Our target is a chemotaxis protein from Gammaproteobacteria.

Here is its sequence: MTHFNLNEDQQDCLQELINVAMGQASDQLARYLDTFVYLKVPSIEQVSSSQISDTLKVEESAAAVVSQGFFGYEGIRGEALLVYQPKDSDRLADLLGYEPDELSVEEQIIDLSSILTTTFLNVFASQIDNQMSYSAPRFLSSAASNFSDHIEQHTFNWDLALKVKITYQVTDYSFNCDMILLIPESAIVNITQVIDRILEEF

And here is our starting nanobody, numbered sequentially along the chain: QVQLVESGGGLVQAGGSLRLSCAASGSLSSSYPMGWYRQAPGKQRDFLAVINSVGKTKYADSVKGRFTISRDNAKNTAYLQMNSLKVEDTAVYYCAAIGPVTRTIDYWGQGTQVTVSS

Modelled complex:
């Protein structure tokens, strides 16, 4: 067994950390975007390097993904991937408060992606007395061949990762997208130390 | 849906002992610290004891040495062993589950009456 192993209490605590961050992020996003934003986490799972590639395979040429690295103190780091379908982007300018020709659709997707990603991760980091910095977001073509190469370049040293899937839903704009957080095994060791502190403190 | 159900309360003579149980039903994780509180008539609800998922405990000074909190994570149950009971220990005793991240009480039990007679 080459996997990191969270015991049941550690996994439940991590789930609670994510749930609290989702609630706080939902409140902040609602104020920022002036509309209700619902977040839910359908899964937290351990994935191999081949499963990372399979998770992100796109059979349709129209899908869009924005990739953004995140880096905290104490070795906490990973890659955030927001996955959009073309129909999910019809009203982005309205949601973001832009005039119709102010930004391209790609720029709108990048802008929204950064807002969703950093709002959640900033809240998550503050819960654990940490602070995140971010790489520039990168728009990955819906022509998926460059997409797989990009992901493999960023994850090729990752035998195992923690995958956290968070679905954003903005019902008033008929908008959904998935954020996939990929956290390498080396960073999970550091998160486990934080979890153990939480479980040991009052 | 999480429910906390206290049992073991009742009437006891001063100097006696009682053991309270708090069974957590539903999906309450064993990662939740569990605590005991009490409320005498006309008074505020007072902290007594707490135990976290790794077995560390904390006690109010008023009960330290007389009360012992423990837990059985397999049964998802917390216990309060109360020894050398005094008339002033008469109260409704409440179980609580404390969020491990929020540090707030997320769930309360209904309470069980403990009455200590002289």
């Amino acid at each position: 067994m080459t996997h990191f192993n969270l015991n049941e209490d550690q996994q439940d605590c991590l789930q609670e950390l994510i749930n609290v961050a989702m609630g706080q992020a939902s409140d902040q996003l609602a104020r920022y975007l002036d509309t209700f934003v619902y977040l839910k986490v359908p899964s937290i799972e351990q994935v191999s390097s081949s499963q990372i590639s399979d998770t992100l395979k796109v059979e349709e040429s129209a899908a869009a993904v924005v990739s953004q690295g995140f880096f905290g103190y104490e070795g906490i780091r990973g890659e955030a991937l927001l996955v959009y379908q073309p129909k999910d982007s019809d009203r982005l300018a309205d949601l973001l408060g832009y005039e119709p020709d102010e930004l391209s659709v790609e720029e709108q997707i990048i802008d929204l992606s950064s807002i969703l990603t950093t709002t959640f991760l900033n809240v998550f980091a503050s819960q654990i007395d940490n602070q995140m910095s971010y790489s520039a977001p990168r728009f990955l073509s819906s022509a998926a061949s460059n997409f797989s190469d990009h992901i493999e370049q960023h994850t090729f040293n990752w035998d195992l990762a923690l995958k956290v899937k968070i679905t954003y839903q903005v019902t008033d704009y008929s908008f959904n997208c998935d954020m996939i957080l990929l956290i390498p095994e080396s960073a999970i060791v550091n998160i486990t130390q934080v979890i153990d502190r939480i479980l040991e403190e009052f | 849906q999480v429910q906390l159900v206290e049992s073991g309360g009742g009437l006891v003579q001063a100097g006696g002992s009682l053991r309270l149980s708090c069974a957590a039903s539903g999906s309450l994780s064993s990662s939740y610290p569990m605590g005991w509180y009490r409320q005498a008539p006309g008074k505020q609800r007072d902290f007594l004891a707490v135990i976290n998922s790794v077995g560390k405990t904390k006690y109010a000074d008023s009960v330290k040495g007389r009360f012992t909190i423990s837990r059985d994570n397999a049964k998802n149950t917390a216990y309060l062993q109360m020894n050398s009971l005094k008339v002033e220990d008469t109260a409704v005793y409440y179980c609580a589950a404390i969020g491990p991240v929020t540090r707030t009480i997320d769930y309360w039990g209904q309470g069980t009456q403990v009455t200590v007679s002289s």

Every structure and binding verdict that follows comes from computation rather than experiment.

## Mutant 1: position 53

We begin in the binder's CDR2 with p.Ser53Phe, whose predicted effect on binding is unfavorable. The serine only grazes target Asp9 and Leu199, and with phenylalanine we get no reliable pose. Perhaps the ring needs more room than it has. The starting design remains our parent.

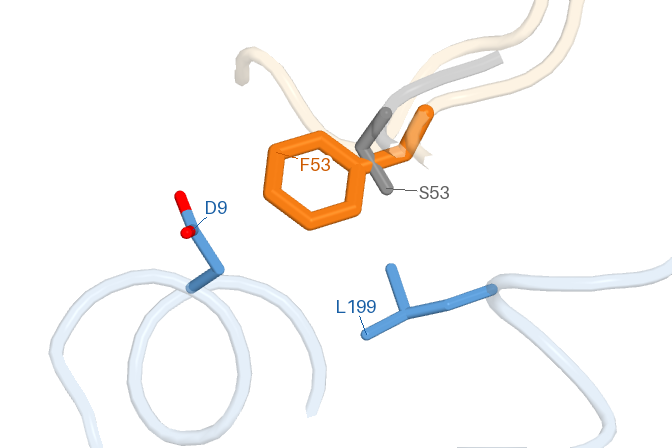
Here is p.Ser53Phe near target Asp9 and Leu199, with the old side chain gray, the new one orange and target residues blue. Only one of the repeated predictions is pictured each time, with dashes for its possible hydrogen bonds; the description keeps to bonds found in a majority of the models.

## Mutant 2: position 57

Next comes p.Thr57Val, also in CDR2. The computed verdict: a roughly equivalent binder. Both side chains just brush target Phe202, so threonine's hydroxyl seems to contribute little. We keep the parent.

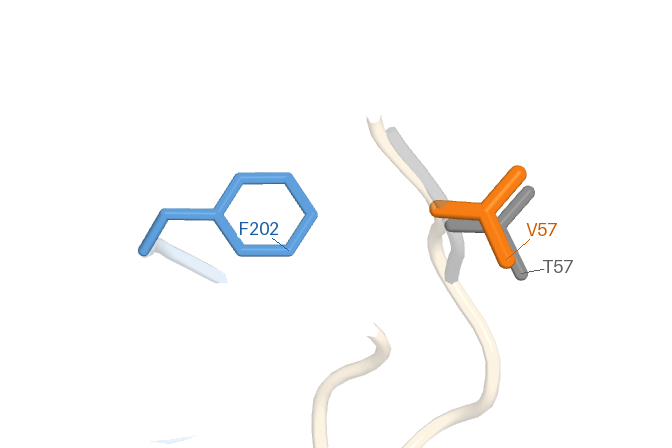
We see p.Thr57Val beside target Phe202.

## Mutant 3: position 101

In CDR3, p.Val101Ile is predicted to weaken binding. Valine nestles against Glu16, Leu17 and Val20 on a target helix, while the mutant cannot be placed confidently. Both residues are hydrophobic, so shape may be the difficulty. Valine stays.

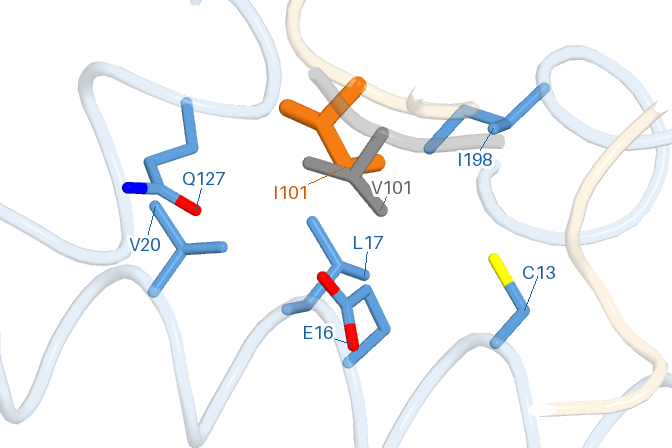
Around p.Val101Ile are target Cys13, Glu16, Leu17, Val20, Gln127 and Ile198.

## Mutant 4: position 52

For p.Asn52Lys in CDR2, the modelled effect is unfavorable. Asparagine hydrogen-bonds to the backbone of target Leu199 and Glu200 and rests against Phe202. Lysine yields no dependable pose, plausibly because its long chain cannot reproduce the short amide's bonding geometry.

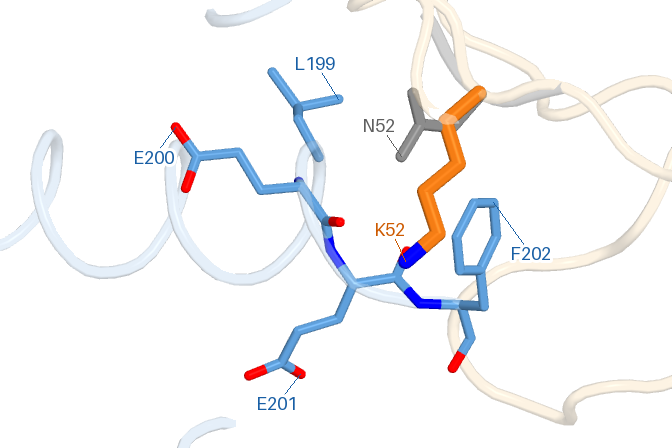
The p.Asn52Lys mutant is laid onto the parent's pose, with target Leu199 through Phe202.

## Mutant 5: position 54

Now take p.Val54Asn, in the same loop. The predicted verdict: an impaired binder. Valine leans on target Glu200, and the mutant's placement is uncertain. A polar amide may be a poorer partner for the carbon portion of that glutamate.

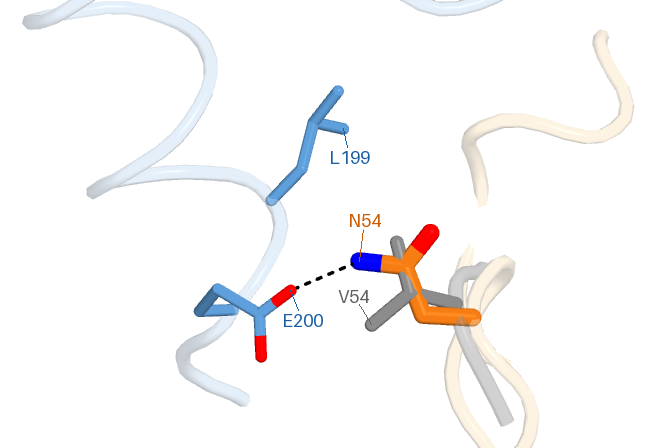
Target Leu199 and Glu200 accompany p.Val54Asn.

## Mutant 6: position 29

Over in CDR1, p.Ser29Thr is expected to weaken binding. Serine sits against target Asp12 and hydrogen-bonds to it. Threonine keeps the hydroxyl, yet no convincing pose emerges, so its extra methyl may disturb that close approach.

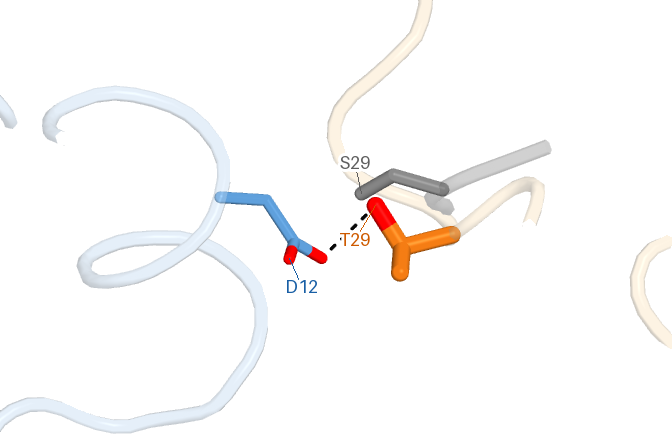
This is p.Ser29Thr with target Asp12.

## Mutant 7: position 52

Back in CDR2, the computed effect of p.Asn52His is unfavorable. As with lysine, we have no trustworthy pose. Histidine can form hydrogen bonds too, which suggests that the target backbone at Leu199 and Glu200 suits asparagine's particular size and shape.

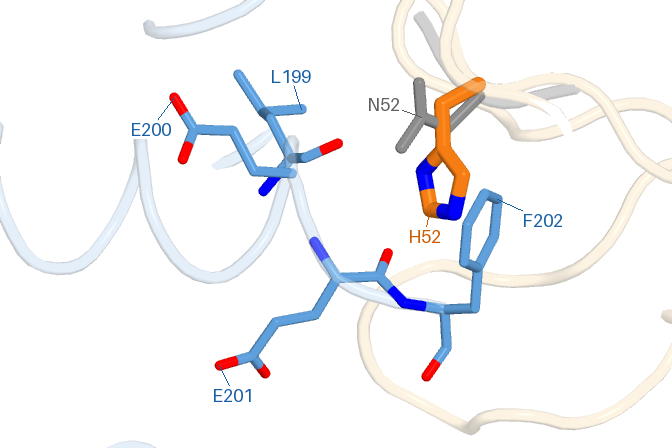
The p.Asn52His mutant is overlaid on the parent's pose, beside target Leu199 through Phe202.

## Mutant 8: position 100

What about p.Pro100Phe in CDR3? The modelled verdict: a weaker binder. Proline makes only glancing contact with target Ile198, and the mutant has no clear placement. Proline's rigidity may support the loop, or phenylalanine may be too large. Our parent is still the starting design.

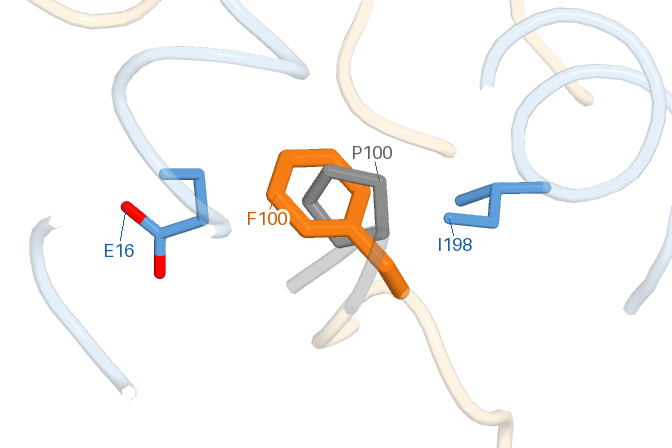
We see p.Pro100Phe superimposed on the parent's pose, with target Glu16 and Ile198.

## Mutant 9: position 31

In CDR1, p.Ser31Ala is predicted to improve binding. Serine lies against target Asp9; alanine keeps that contact and adds a hydrogen bond to Asp9 through its own backbone. Removing the hydroxyl may let the main chain settle closer. This mutant becomes the parent.

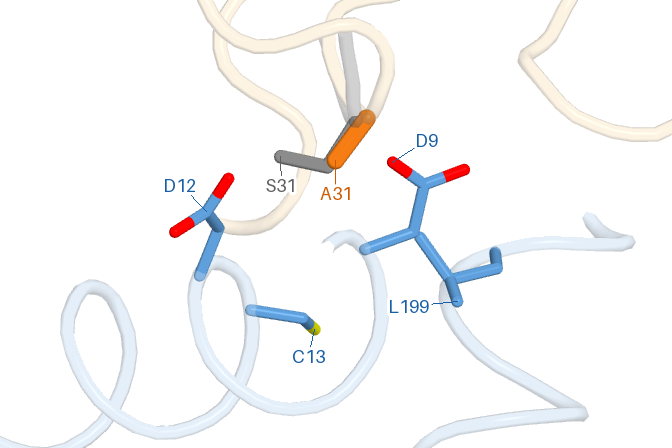
Around p.Ser31Ala are target Asp9, Asp12, Cys13 and Leu199.

## Mutant 10: position 57

For p.Thr57Trp in CDR2, the predicted effect is essentially null. Even tryptophan only skims target Phe202, as threonine and valine do, so this position probably lies at the rim of the interface. We retain threonine.

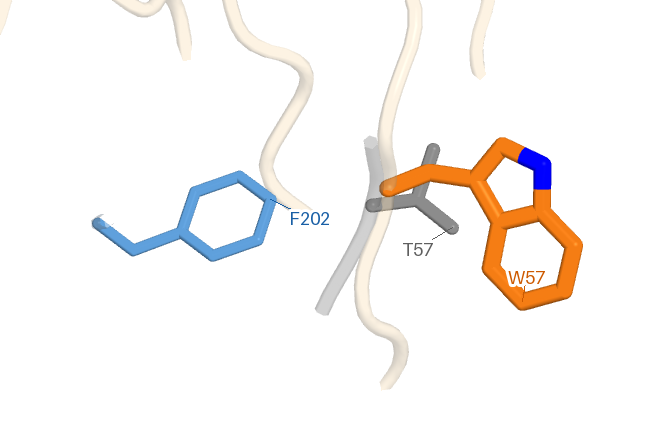
Here is p.Thr57Trp with target Phe202.

## Mutant 11: position 103

Consider p.Arg103Lys in CDR3. The computed verdict: an improved binder. In this parent, arginine hydrogen-bonds to the backbone of target Ile198 and Glu201 and presses against Phe202, and lysine does the same. A positive charge suits this acidic end of the target, but the contacts do not explain lysine's advantage. We carry it forward with Ala31.

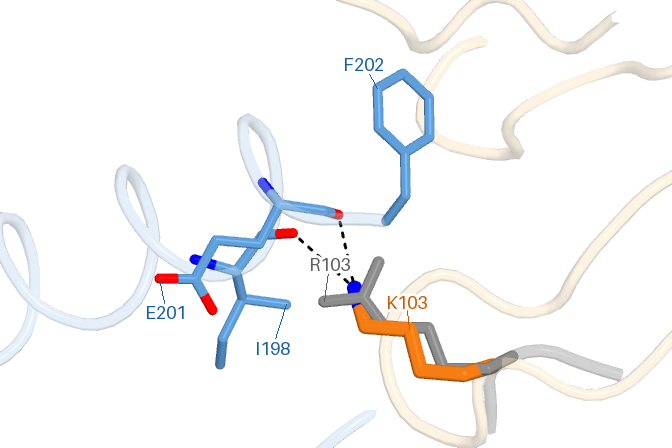
Target Ile198, Glu201 and Phe202 appear with p.Arg103Lys.

## Mutant 12: position 53

In CDR2, p.Ser53Arg is predicted to weaken binding severely. Serine's faint contacts with target Asp9 and Leu199 give way to an unresolved pose. You might expect arginine to pair with the aspartate, but taken with phenylalanine, this result suggests that bulk fits poorly here. We keep serine.

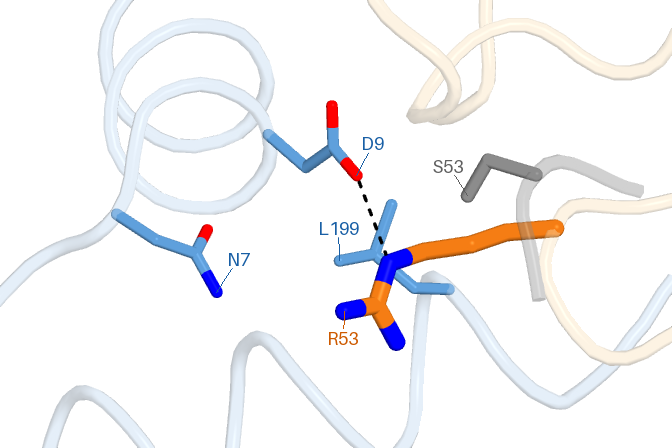
This is p.Ser53Arg near target Asn7, Asp9 and Leu199.

## Mutant 13: position 33

For p.Pro33Ile in CDR1, the modelled effect is favorable. Proline has no consistent target contact, whereas isoleucine meets target Phe202, a natural pairing of hydrophobic side chains. Binder Pro100 also gains contact with target Glu16, so some benefit may come from the loops resettling. Ile33 joins Ala31 and Lys103 in the parent.

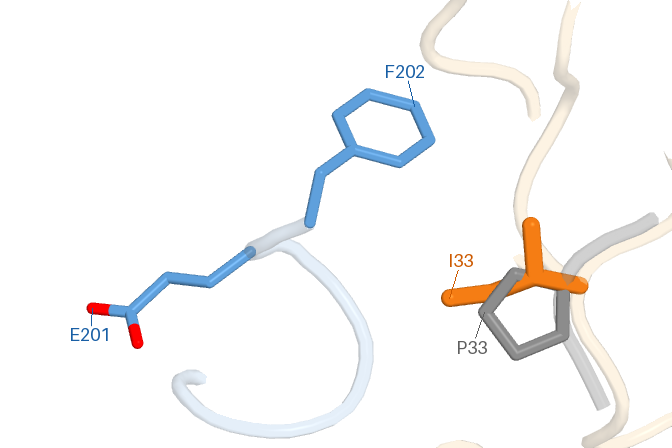
We see p.Pro33Ile beside target Glu201 and Phe202.

## Mutant 14: position 53

Now p.Ser53Ala, in CDR2. The predicted verdict: a comparable binder. Alanine grazes target Asp9 and Leu199 just as serine does. Across the substitutions here, smallness appears to matter more than the hydroxyl. The parent is unchanged.

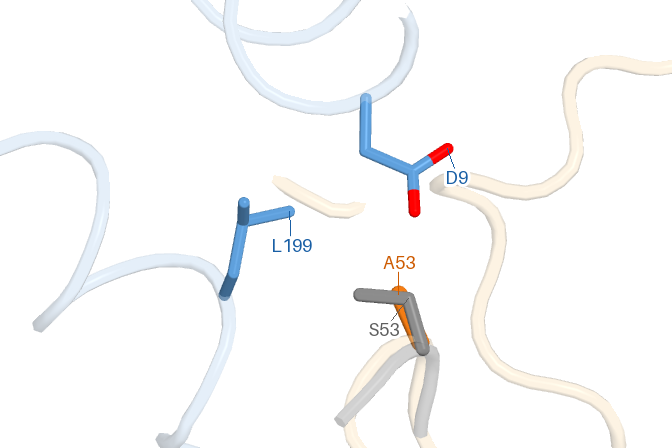
Target Asp9 and Leu199 accompany p.Ser53Ala.

## Mutant 15: position 104

In CDR3, p.Thr104Glu is expected to leave binding about the same. Neither residue makes lasting contact with the target, which probably explains why the added negative charge is tolerated. We do not adopt it.

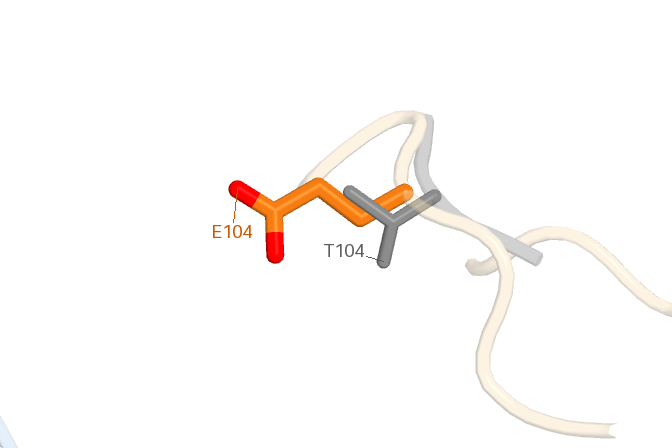
Here is p.Thr104Glu, with no target residue close enough to draw.

## What the predictions favor

Our best design is p.Ser31Ala + p.Pro33Ile + p.Arg103Lys. It is predicted to bind far better than the starting nanobody, although confidence in its modelled interface is moderate.

Here is its sequence: QVQLVESGGGLVQAGGSLRLSCAASGSLSSAYIMGWYRQAPGKQRDFLAVINSVGKTKYADSVKGRFTISRDNAKNTAYLQMNSLKVEDTAVYYCAAIGPVTKTIDYWGQGTQVTVSS

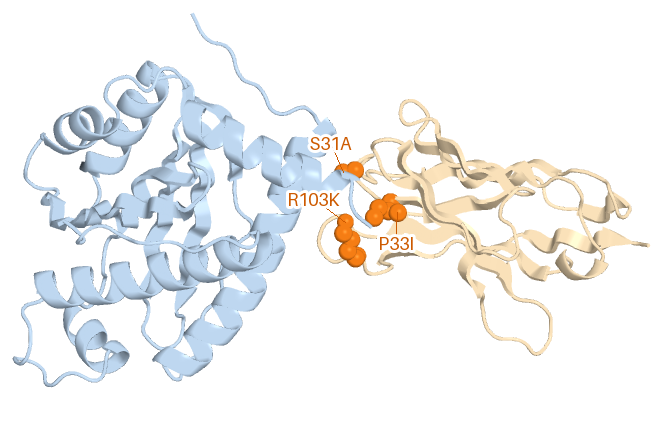
The whole final complex shows the target in pale blue and the binder in pale orange, with binder Ala31, Ile33 and Lys103 as orange spheres.

So what does this target want? Along its helix near the amino terminus, the predictions favor small hydrogen-bonding partners: binder Ser29 for target Asp12, and binder Ser30 and the Ala31 backbone for target Asp9. Compact nonpolar residues follow, with binder Pro100 against target Glu16 and binder Val101 against target Glu16 and Leu17. Binder Asp106 remains near the like-charged target Glu16, a possible liability that goes untested.

At the other end, the predictions favor surrounding target Phe202 with binder side chains: hydrophobic Ile33 and Val50, along with Lys56 and Lys58. The nearby target backbone takes hydrogen bonds from the binder's Asn52 and Lys103, with lysine preferred to arginine at 103, while binder Val54 rests on target Glu200.

Binder positions 57 and 104 tolerate the substitutions tried, without predicted gain. The predictions favor keeping position 53 small, and avoiding lysine or histidine at 52, asparagine at 54, phenylalanine at 100, and even the single extra carbon of threonine at 29 or isoleucine at 101.